Researcher: The target is inorganic pyrophosphatase 2-like, from Mesangiospermae: MDGFGSGEETRVVVVFDFDKTILDCDSDNWVVDQFGLSDTFRQLLLTGTPWNTLMDQMMSEIHSLGKSIGDIADCLRKALLHPRIASAIRSAHSAGCDLRILSDANMFFIKTILEHNGLMDCFSMIYTNPSFINESGRLRILPYHDFNKSIHGCNTCPPNMCKVIN

The starting minibinder is: MIDFYVLYNPETKEVVLIIAPSGDEDLPSQVLKADDKLTRVEEGEISEDDLEDLAELILRVYREYVQ

Folding the sequences together gives this model.
């Protein structure tokens, strides 16, 4: 803390990417691959469909195969963390650092993996695509519309990131 | 490999340390576009052999910029 009577305050926030950083692979590709949908995903991606829309479609395909949200969670729990990065996160958190995630994955994938690995409490904020489970038990993944909001002075950040930085 | 970026906002005194996969400019670019007052004041790579020192890197940034 540095409050030399000026009233100024310096703040440090550590922002981690999730895929290929905390997680030792890409979580979206992991799930798609584990349910045998890689070829379908690749074909649809070539049509120019946005990635988030394709992931929501892949959740529909998984649901059509008779797989539950629990099956998706079990799949996510098998993905490996990067052990040295996970260790660094635990150490930095124990030292009092403000750690956050900014990711193009989705909240269900990230939370499921973090909870399984005991890292959820290390992060003060997770900025990612929202997701929810609908009435039929299907996971829905929504695009993050507030990234383009200029009201907060930030055109590409999550809604809460500007508030936290300021 | 992992890249790090130290971004600084002189108006708010905010420091953002970004940890991201090497060769992926998307995350630091998104943060810089979101706050045009942030400037990149440090950057580097952390090899797989050096990842044991990642926690020390984080703590160094805290010591250097929180003072």
């Amino acid at each position: 803390m540095d409050g030399f009577g000026s009233g100024e305050e310096t703040r440090v926030v550590v922002v981690f990417d999730f895929d290929k950083t905390i997680l030792d692979c890409d979580s979206d590709n992991w799930v798609v691959d584990q349910f045998g949908l890689s070829d379908t995903f690749r074909q649809l991606l070539l049509t120019g469909t946005p990635w988030n829309t394709l992931m929501d479609q892949m959740m529909s395909e998984i649901h059509s195969l008779g797989k539950s949200i629990g099956d998706i969670a079990d799949c996510l729990r098998k993905a490996l963390l990067h052990p040295r990065i996970a260790s660094a996160i635990r150490s930095a958190h124990s030292a009092g650092c403000d750690l956050r995630i900014l990711s193009d994955a989705n909240m269900f994938f990230i939370k499921t993996i973090l909870e399984h690995n005991g890292l959820m409490d290390c992060f003060s904020m997770i900025y990612t695509n929202p997701s929810f489970i609908n009435e039929s038990g299907r996971l829905r993944i929504l695009p993050y519309h507030d990234f383009n909001k200029s009201i907060h002075g930030c055109n590409t950040c999550p809604p809460n990131m500007c508030k936290v930085i300021n | 490999m992992i890249d790090f970026y130290v971004l600084y906002n002189p108006e708010t005194k905010e420091v953002v340390l970004i940890i991201a996969p090497s060769g992926d400019e998307d995350l630091p670019s998104q943060v810089l576009k979101a706050d045009d007052k942030l400037t990149r004041v440090e950057e580097g790579e952390i090899s797989e052999d050096d990842l044991e020192d990642l926690a020390e890197l984080i703590l160094r940034v805290y010591r250097e910029y929180v003072q």

Modeller: Every structure and outcome here is computed, and no binder has been made or measured.

Researcher: Does the binder attach better after V15Q/E48D?

Modeller: No, it is predicted to attach less well, so we keep the starting binder as the working design. Gln15 retains its backbone hydrogen bonds but loses valine's packing against target Val12. The shorter Asp48 gives up hydrogen bonds to target His82 and Arg84.

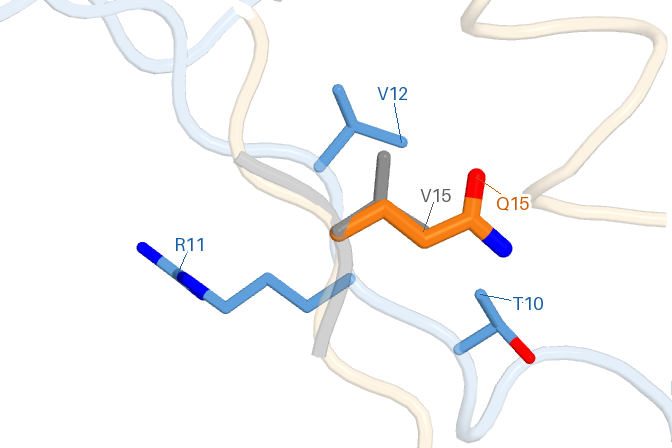
V15Q beside target Thr10, Arg11 and Val12, with old side chains gray, new ones orange and target residues blue. Each close-up shows one of several predicted models, with close polar atoms joined by dashes; the discussion ignores those that don't recur across predictions.

Researcher: Is binding better after I19M/Y62L, or not?

Modeller: It's predicted to be worse. Met19 keeps isoleucine's contacts, but Leu62 touches only target Val12, whereas the tyrosine also reached Cys97. The binder shifts position too.

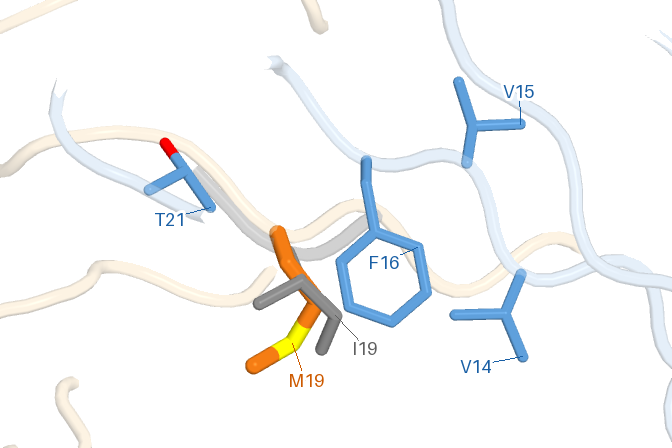
I19M near target Val14, Val15 and Phe16.

Researcher: Could K33D/L54V give a tighter hold?

Modeller: No, the modelled hold stays similar, and we keep neither mutation. Position 33 has no stable target contact with either charge, and Val54 still rests against target Ile85 and Ala88.

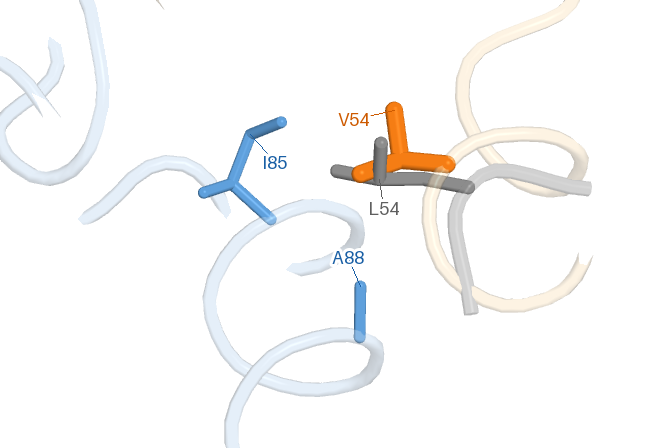
L54V beside target Ile85 and Ala88.

Researcher: Does L51M/L54Y damage binding?

Modeller: It does; predicted binding suffers. Met51 loses target Ile85, and Tyr54 loses target Ala88. The bulky ring may fit poorly against this helix, though the two effects can't be separated.

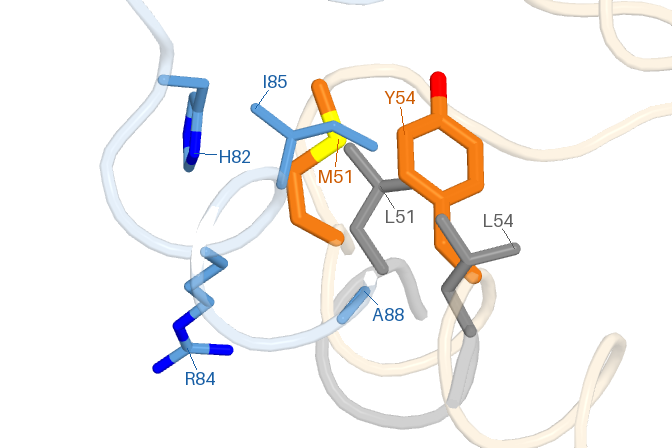
L51M/L54Y with target His82, Arg84, Ile85 and Ala88.

Researcher: Does L27F/V31T improve attachment?

Modeller: No, it is computed to attach about as before. Phe27 trades target Asp17 for Ser103, Asp104 and Phe147, and both new residues meet target Leu102 as the binder shifts. The wider contact brings no clear gain, so the working design stands.

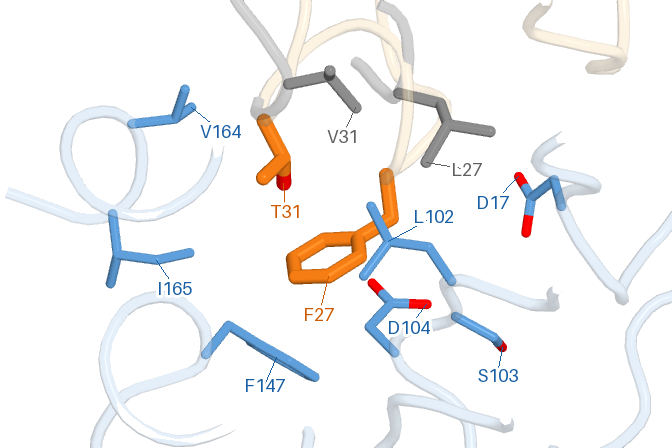
L27F/V31T near target Asp17, Leu102, Asp104 and Phe147.

Researcher: Is binding better with V16E/V66S?

Modeller: Not better; the prediction is about unchanged, and we leave both behind. The binder's valines lay against target Val15 and Val12, while their polar replacements only graze the target. Those two contacts appear dispensable.

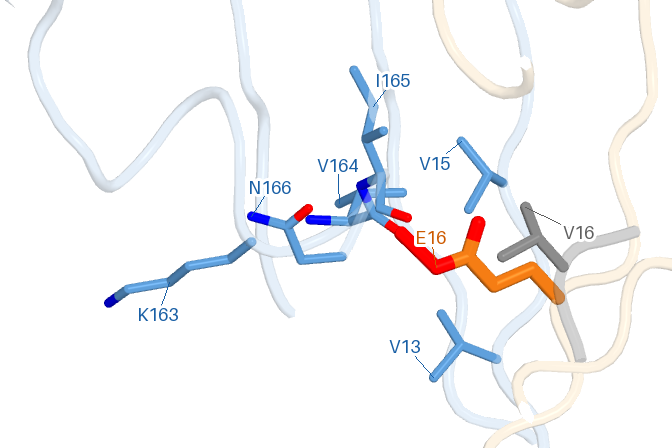
V16E near target Val13 and Val15.

Researcher: Could V15M/I19Q/A20Y/Q67H tighten the hold?

Modeller: No, the expected hold is far looser. Met15 and Gln19 preserve the old contacts, and Tyr20 and His67 hardly reach the target. Placing a polar amide against target Phe16 may be costly, and binder Leu51 loses target Arg84, but no single cause is isolated.

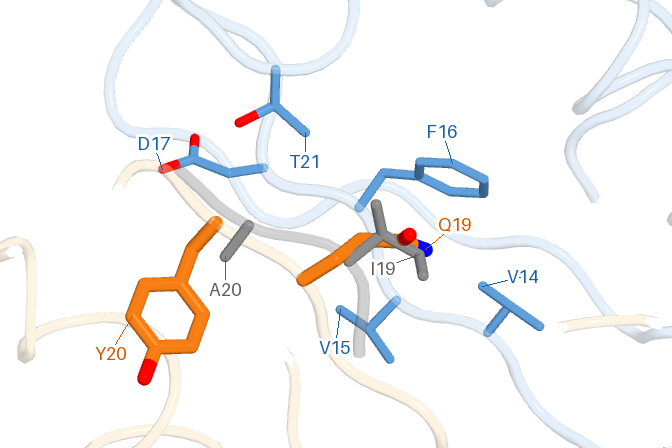
I19Q/A20Y near target Phe16, Asp17 and Thr21.

Researcher: Is I19F/L51S harmful to binding?

Modeller: It isn't; modelled binding is stable, and the working design stays. Phe19 adds target Val14 to its packing on Phe16. Ser51 loses target His82 and Ile85, and binder Glu52 loses its salt bridge to target Arg84. Gains and losses may cancel.

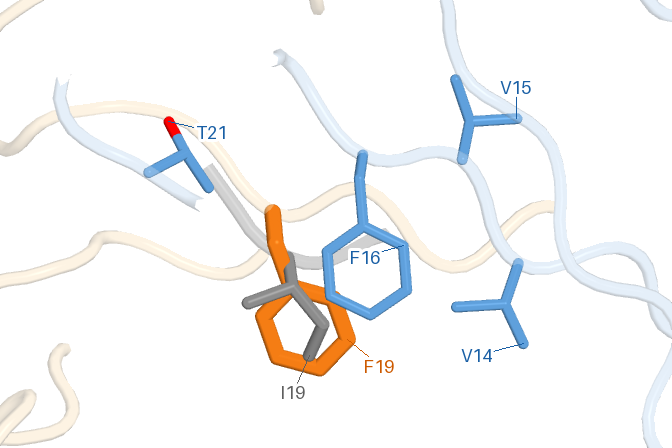
I19F beside target Val14 and Phe16.

Researcher: Does the binder attach better with I19N/P21M?

Modeller: No, predicted attachment is far weaker. Met21 loses proline's contact with target Asp17, though it gains a backbone hydrogen bond to Thr21. Asn19 keeps the old contacts but, like glutamine, brings an amide against target Phe16, suggesting this site prefers a hydrophobic residue.

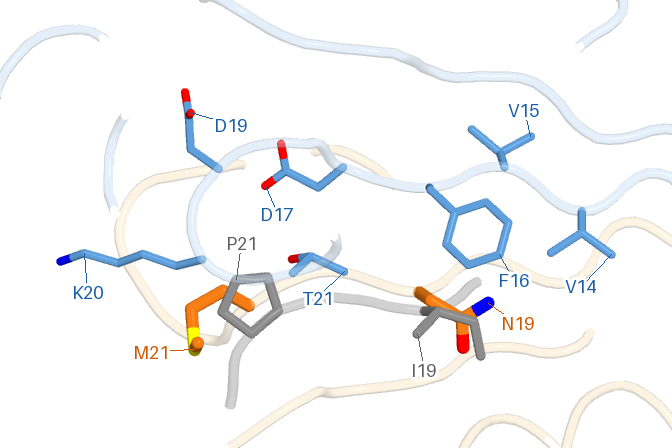
I19N/P21M with target Phe16, Asp17, Lys20 and Thr21.

Researcher: Is binding better after V15A/I18E/L51N/Y62F?

Modeller: It's computed to be far worse. Ala15 no longer reaches target Val12, Glu18 remains marginal, and the binder shifts. Asn51 adds a hydrogen bond to target His82, and Phe62 adds contact with target Ala95 and Gly96, so the contacts don't readily explain so large a drop.

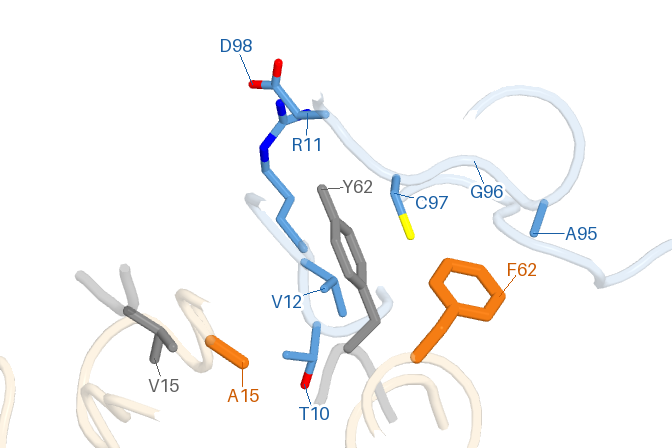
V15A/Y62F near target Val12, Ala95, Gly96 and Cys97.

Researcher: Could E14V/L17I give a tighter hold?

Modeller: Yes, a tighter hold is predicted, and this mutant becomes the working design. Ile17 keeps the backbone bonds to target Val13 and Val15 and packs against target Val12 as well as Val14. Binder Tyr62 gains a hydrogen bond to the backbone of target Ala95. Val14 in the binder makes little contact, but both new residues are beta-branched and may steady the strand.

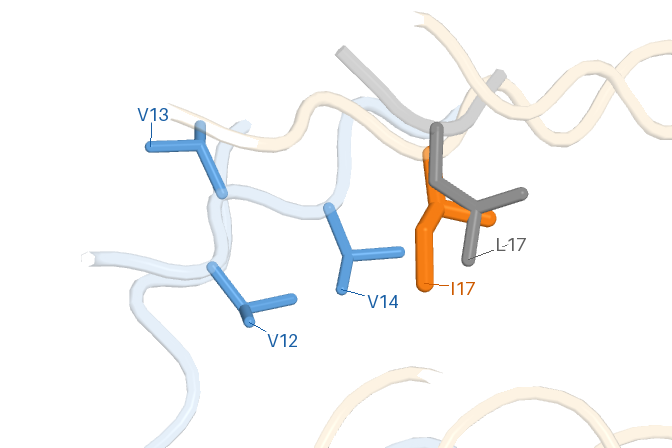
L17I beside target Val12, Val13 and Val14.

Researcher: Does V14A/V16A/K33E/D35E hurt binding?

Modeller: It does; binding is expected to suffer. All four positions have little or no target contact, before or after. Yet the binder moves, and its second helix loses contacts with target Ile85, Ala92 and Ala95. Alanine favors strands less than valine does, which may contribute.

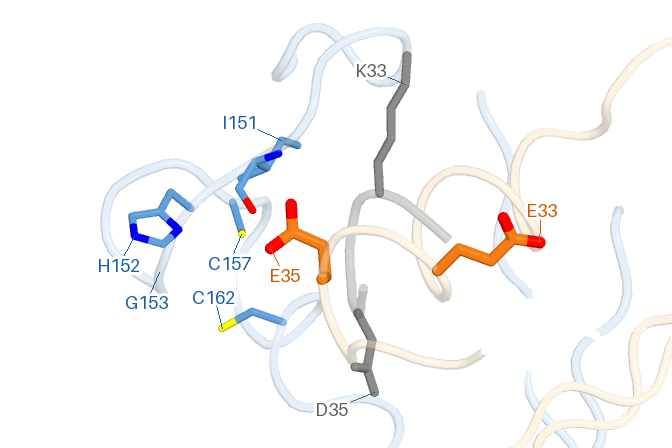
K33E/D35E near target Ile151 and Cys157, with the old binder laid onto the new pose.

Researcher: Does I2L/L27V/Y62H/Y65F improve attachment?

Modeller: Yes, it attaches better in the model, and all four mutations join the working design. His62 preserves tyrosine's packing on target Val12 and Cys97 and its bond to Ala95. Val27 keeps the old contacts, Phe65 remains peripheral, and Leu2 loses target Ile85. Binder Ile19 newly meets target Thr21, but these small differences leave the gain largely unexplained.

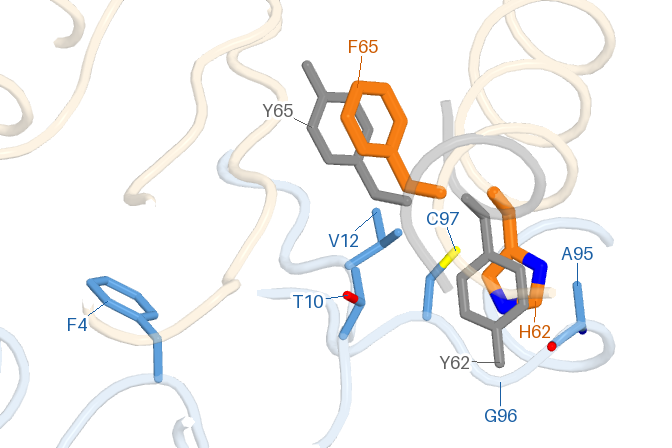
Y62H/Y65F near target Thr10, Val12, Ala95 and Cys97.

Researcher: Is binding better after V14P/V16A/I17V/A55L, or not?

Modeller: It's predicted to be far worse. Val17 loses target Val12, and Pro14, lacking a backbone NH, may disturb the binder's strand. Leu55 reaches beyond target Ala88 to Ser91 and Ala92, but binder Leu54 and Ile58 lose Ala88 and Ala92 respectively, perhaps through crowding.

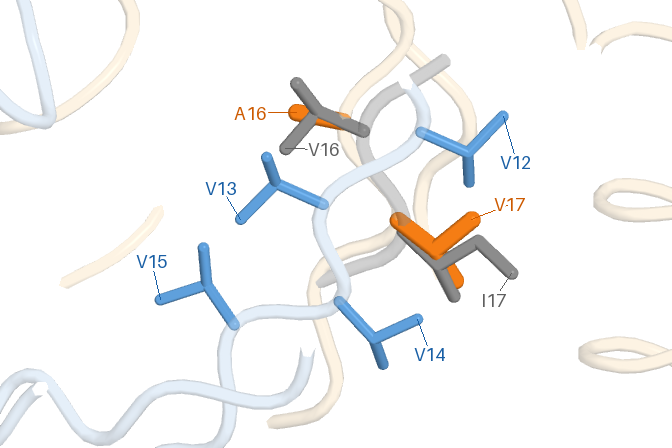
V16A/I17V along target Val12, Val13, Val14 and Val15.

Researcher: Could I17L/V66W strengthen the hold?

Modeller: No, the computed hold is looser. Restoring Leu17 removes its contact with target Val12, and binder Ile58 loses target Val14. Trp66 lies against target Arg11, whereas the valine met Thr10. This fits a preference for isoleucine at 17, although the tryptophan could also be responsible.

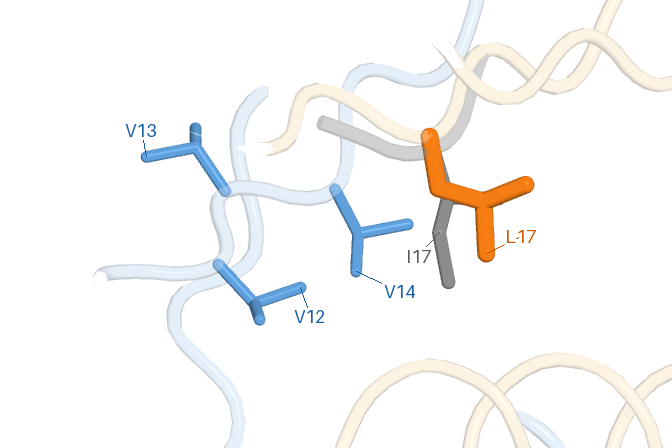
I17L beside target Val12, Val13 and Val14.

Researcher: Does P21Q/D24E/Q30N/I58V damage binding?

Modeller: It does; predicted binding falls. Gln21 loses target Asp17, while Glu24 still holds a negative charge near it. The shorter Asn30 only brushes target Leu102, and Val58 exchanges target Val14 and Ala92 for Cys97. Thinner packing is a plausible cause.

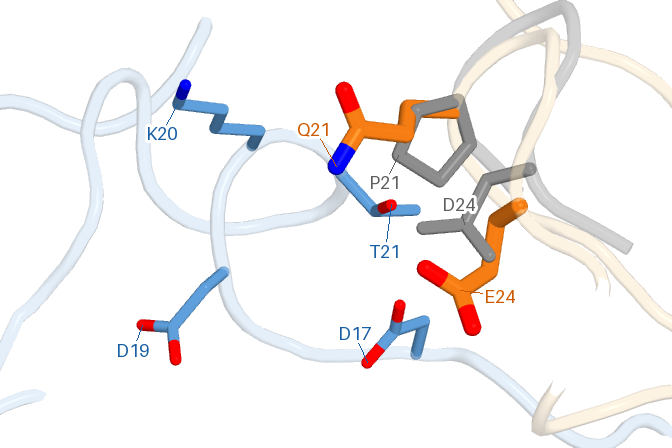
P21Q/D24E near target Asp17, Lys20 and Thr21.

Researcher: Does the binder attach better after A34E/D35S?

Modeller: No, the model has it about as before, so neither mutation is kept. Both positions give up their packing on target Ile165, apparently at little cost.

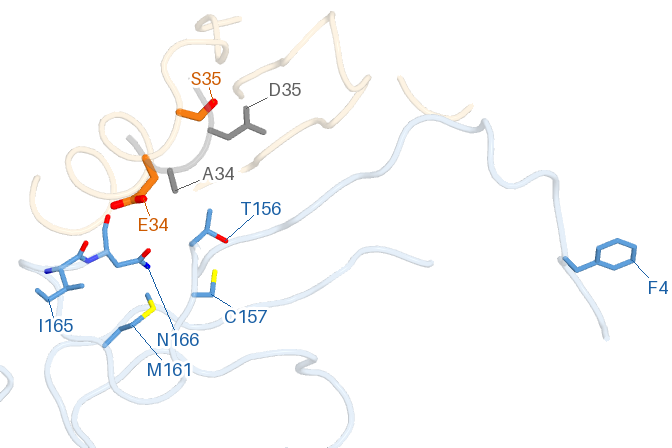
A34E/D35S near target Thr156, Ile165 and Asn166.

Researcher: Which design is best overall?

Modeller: The working design carrying I2L/E14V/L17I/L27V/Y62H/Y65F, which is predicted to bind far better than the start: MLDFYVLYNPETKVVVIIIAPSGDEDVPSQVLKADDKLTRVEEGEISEDDLEDLAELILRVHREFVQ

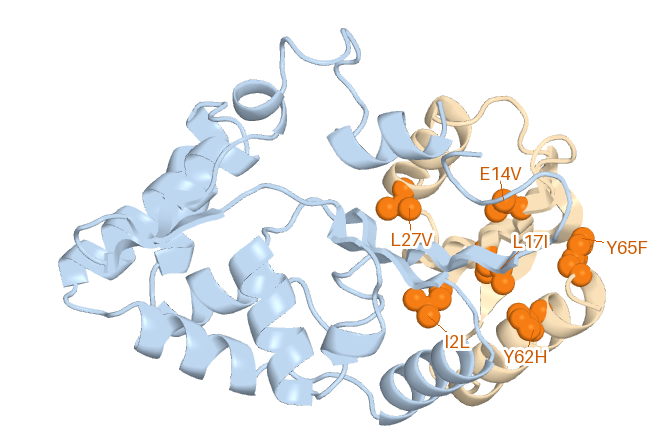
The final complex, with the target pale blue, the binder pale orange and side chains that differ from the start as orange spheres.

Researcher: What does this target want from a binder?

Modeller: The predictions favor a strand whose positions 15, 17 and 19 form backbone hydrogen bonds along target Arg11 to Asp17. Its preferred side chains are valine at 15, isoleucine at 17 against target Val12 and Val14, a hydrophobic residue such as isoleucine at 19 against target Phe16, and proline at 21.

They also favor a helix covering the target from His82 to Cys97, with binder Leu51, Leu54, Ala55 and Ile58 supplying nonpolar packing, though smaller residues at 51 and 54 can be tolerated. Position 62 seems to suit a ring able to donate a hydrogen bond to target Ala95, as histidine and tyrosine can. Binder positions 33 to 35 look more forgiving.

The changes to avoid, judging from mutants predicted to bind worse, are amides at 19, alanine or proline in place of the strand's valines, bulky residues at 54 or 55, and shortening Ile58. Mutations always came in groups, so each single-residue preference remains an inference.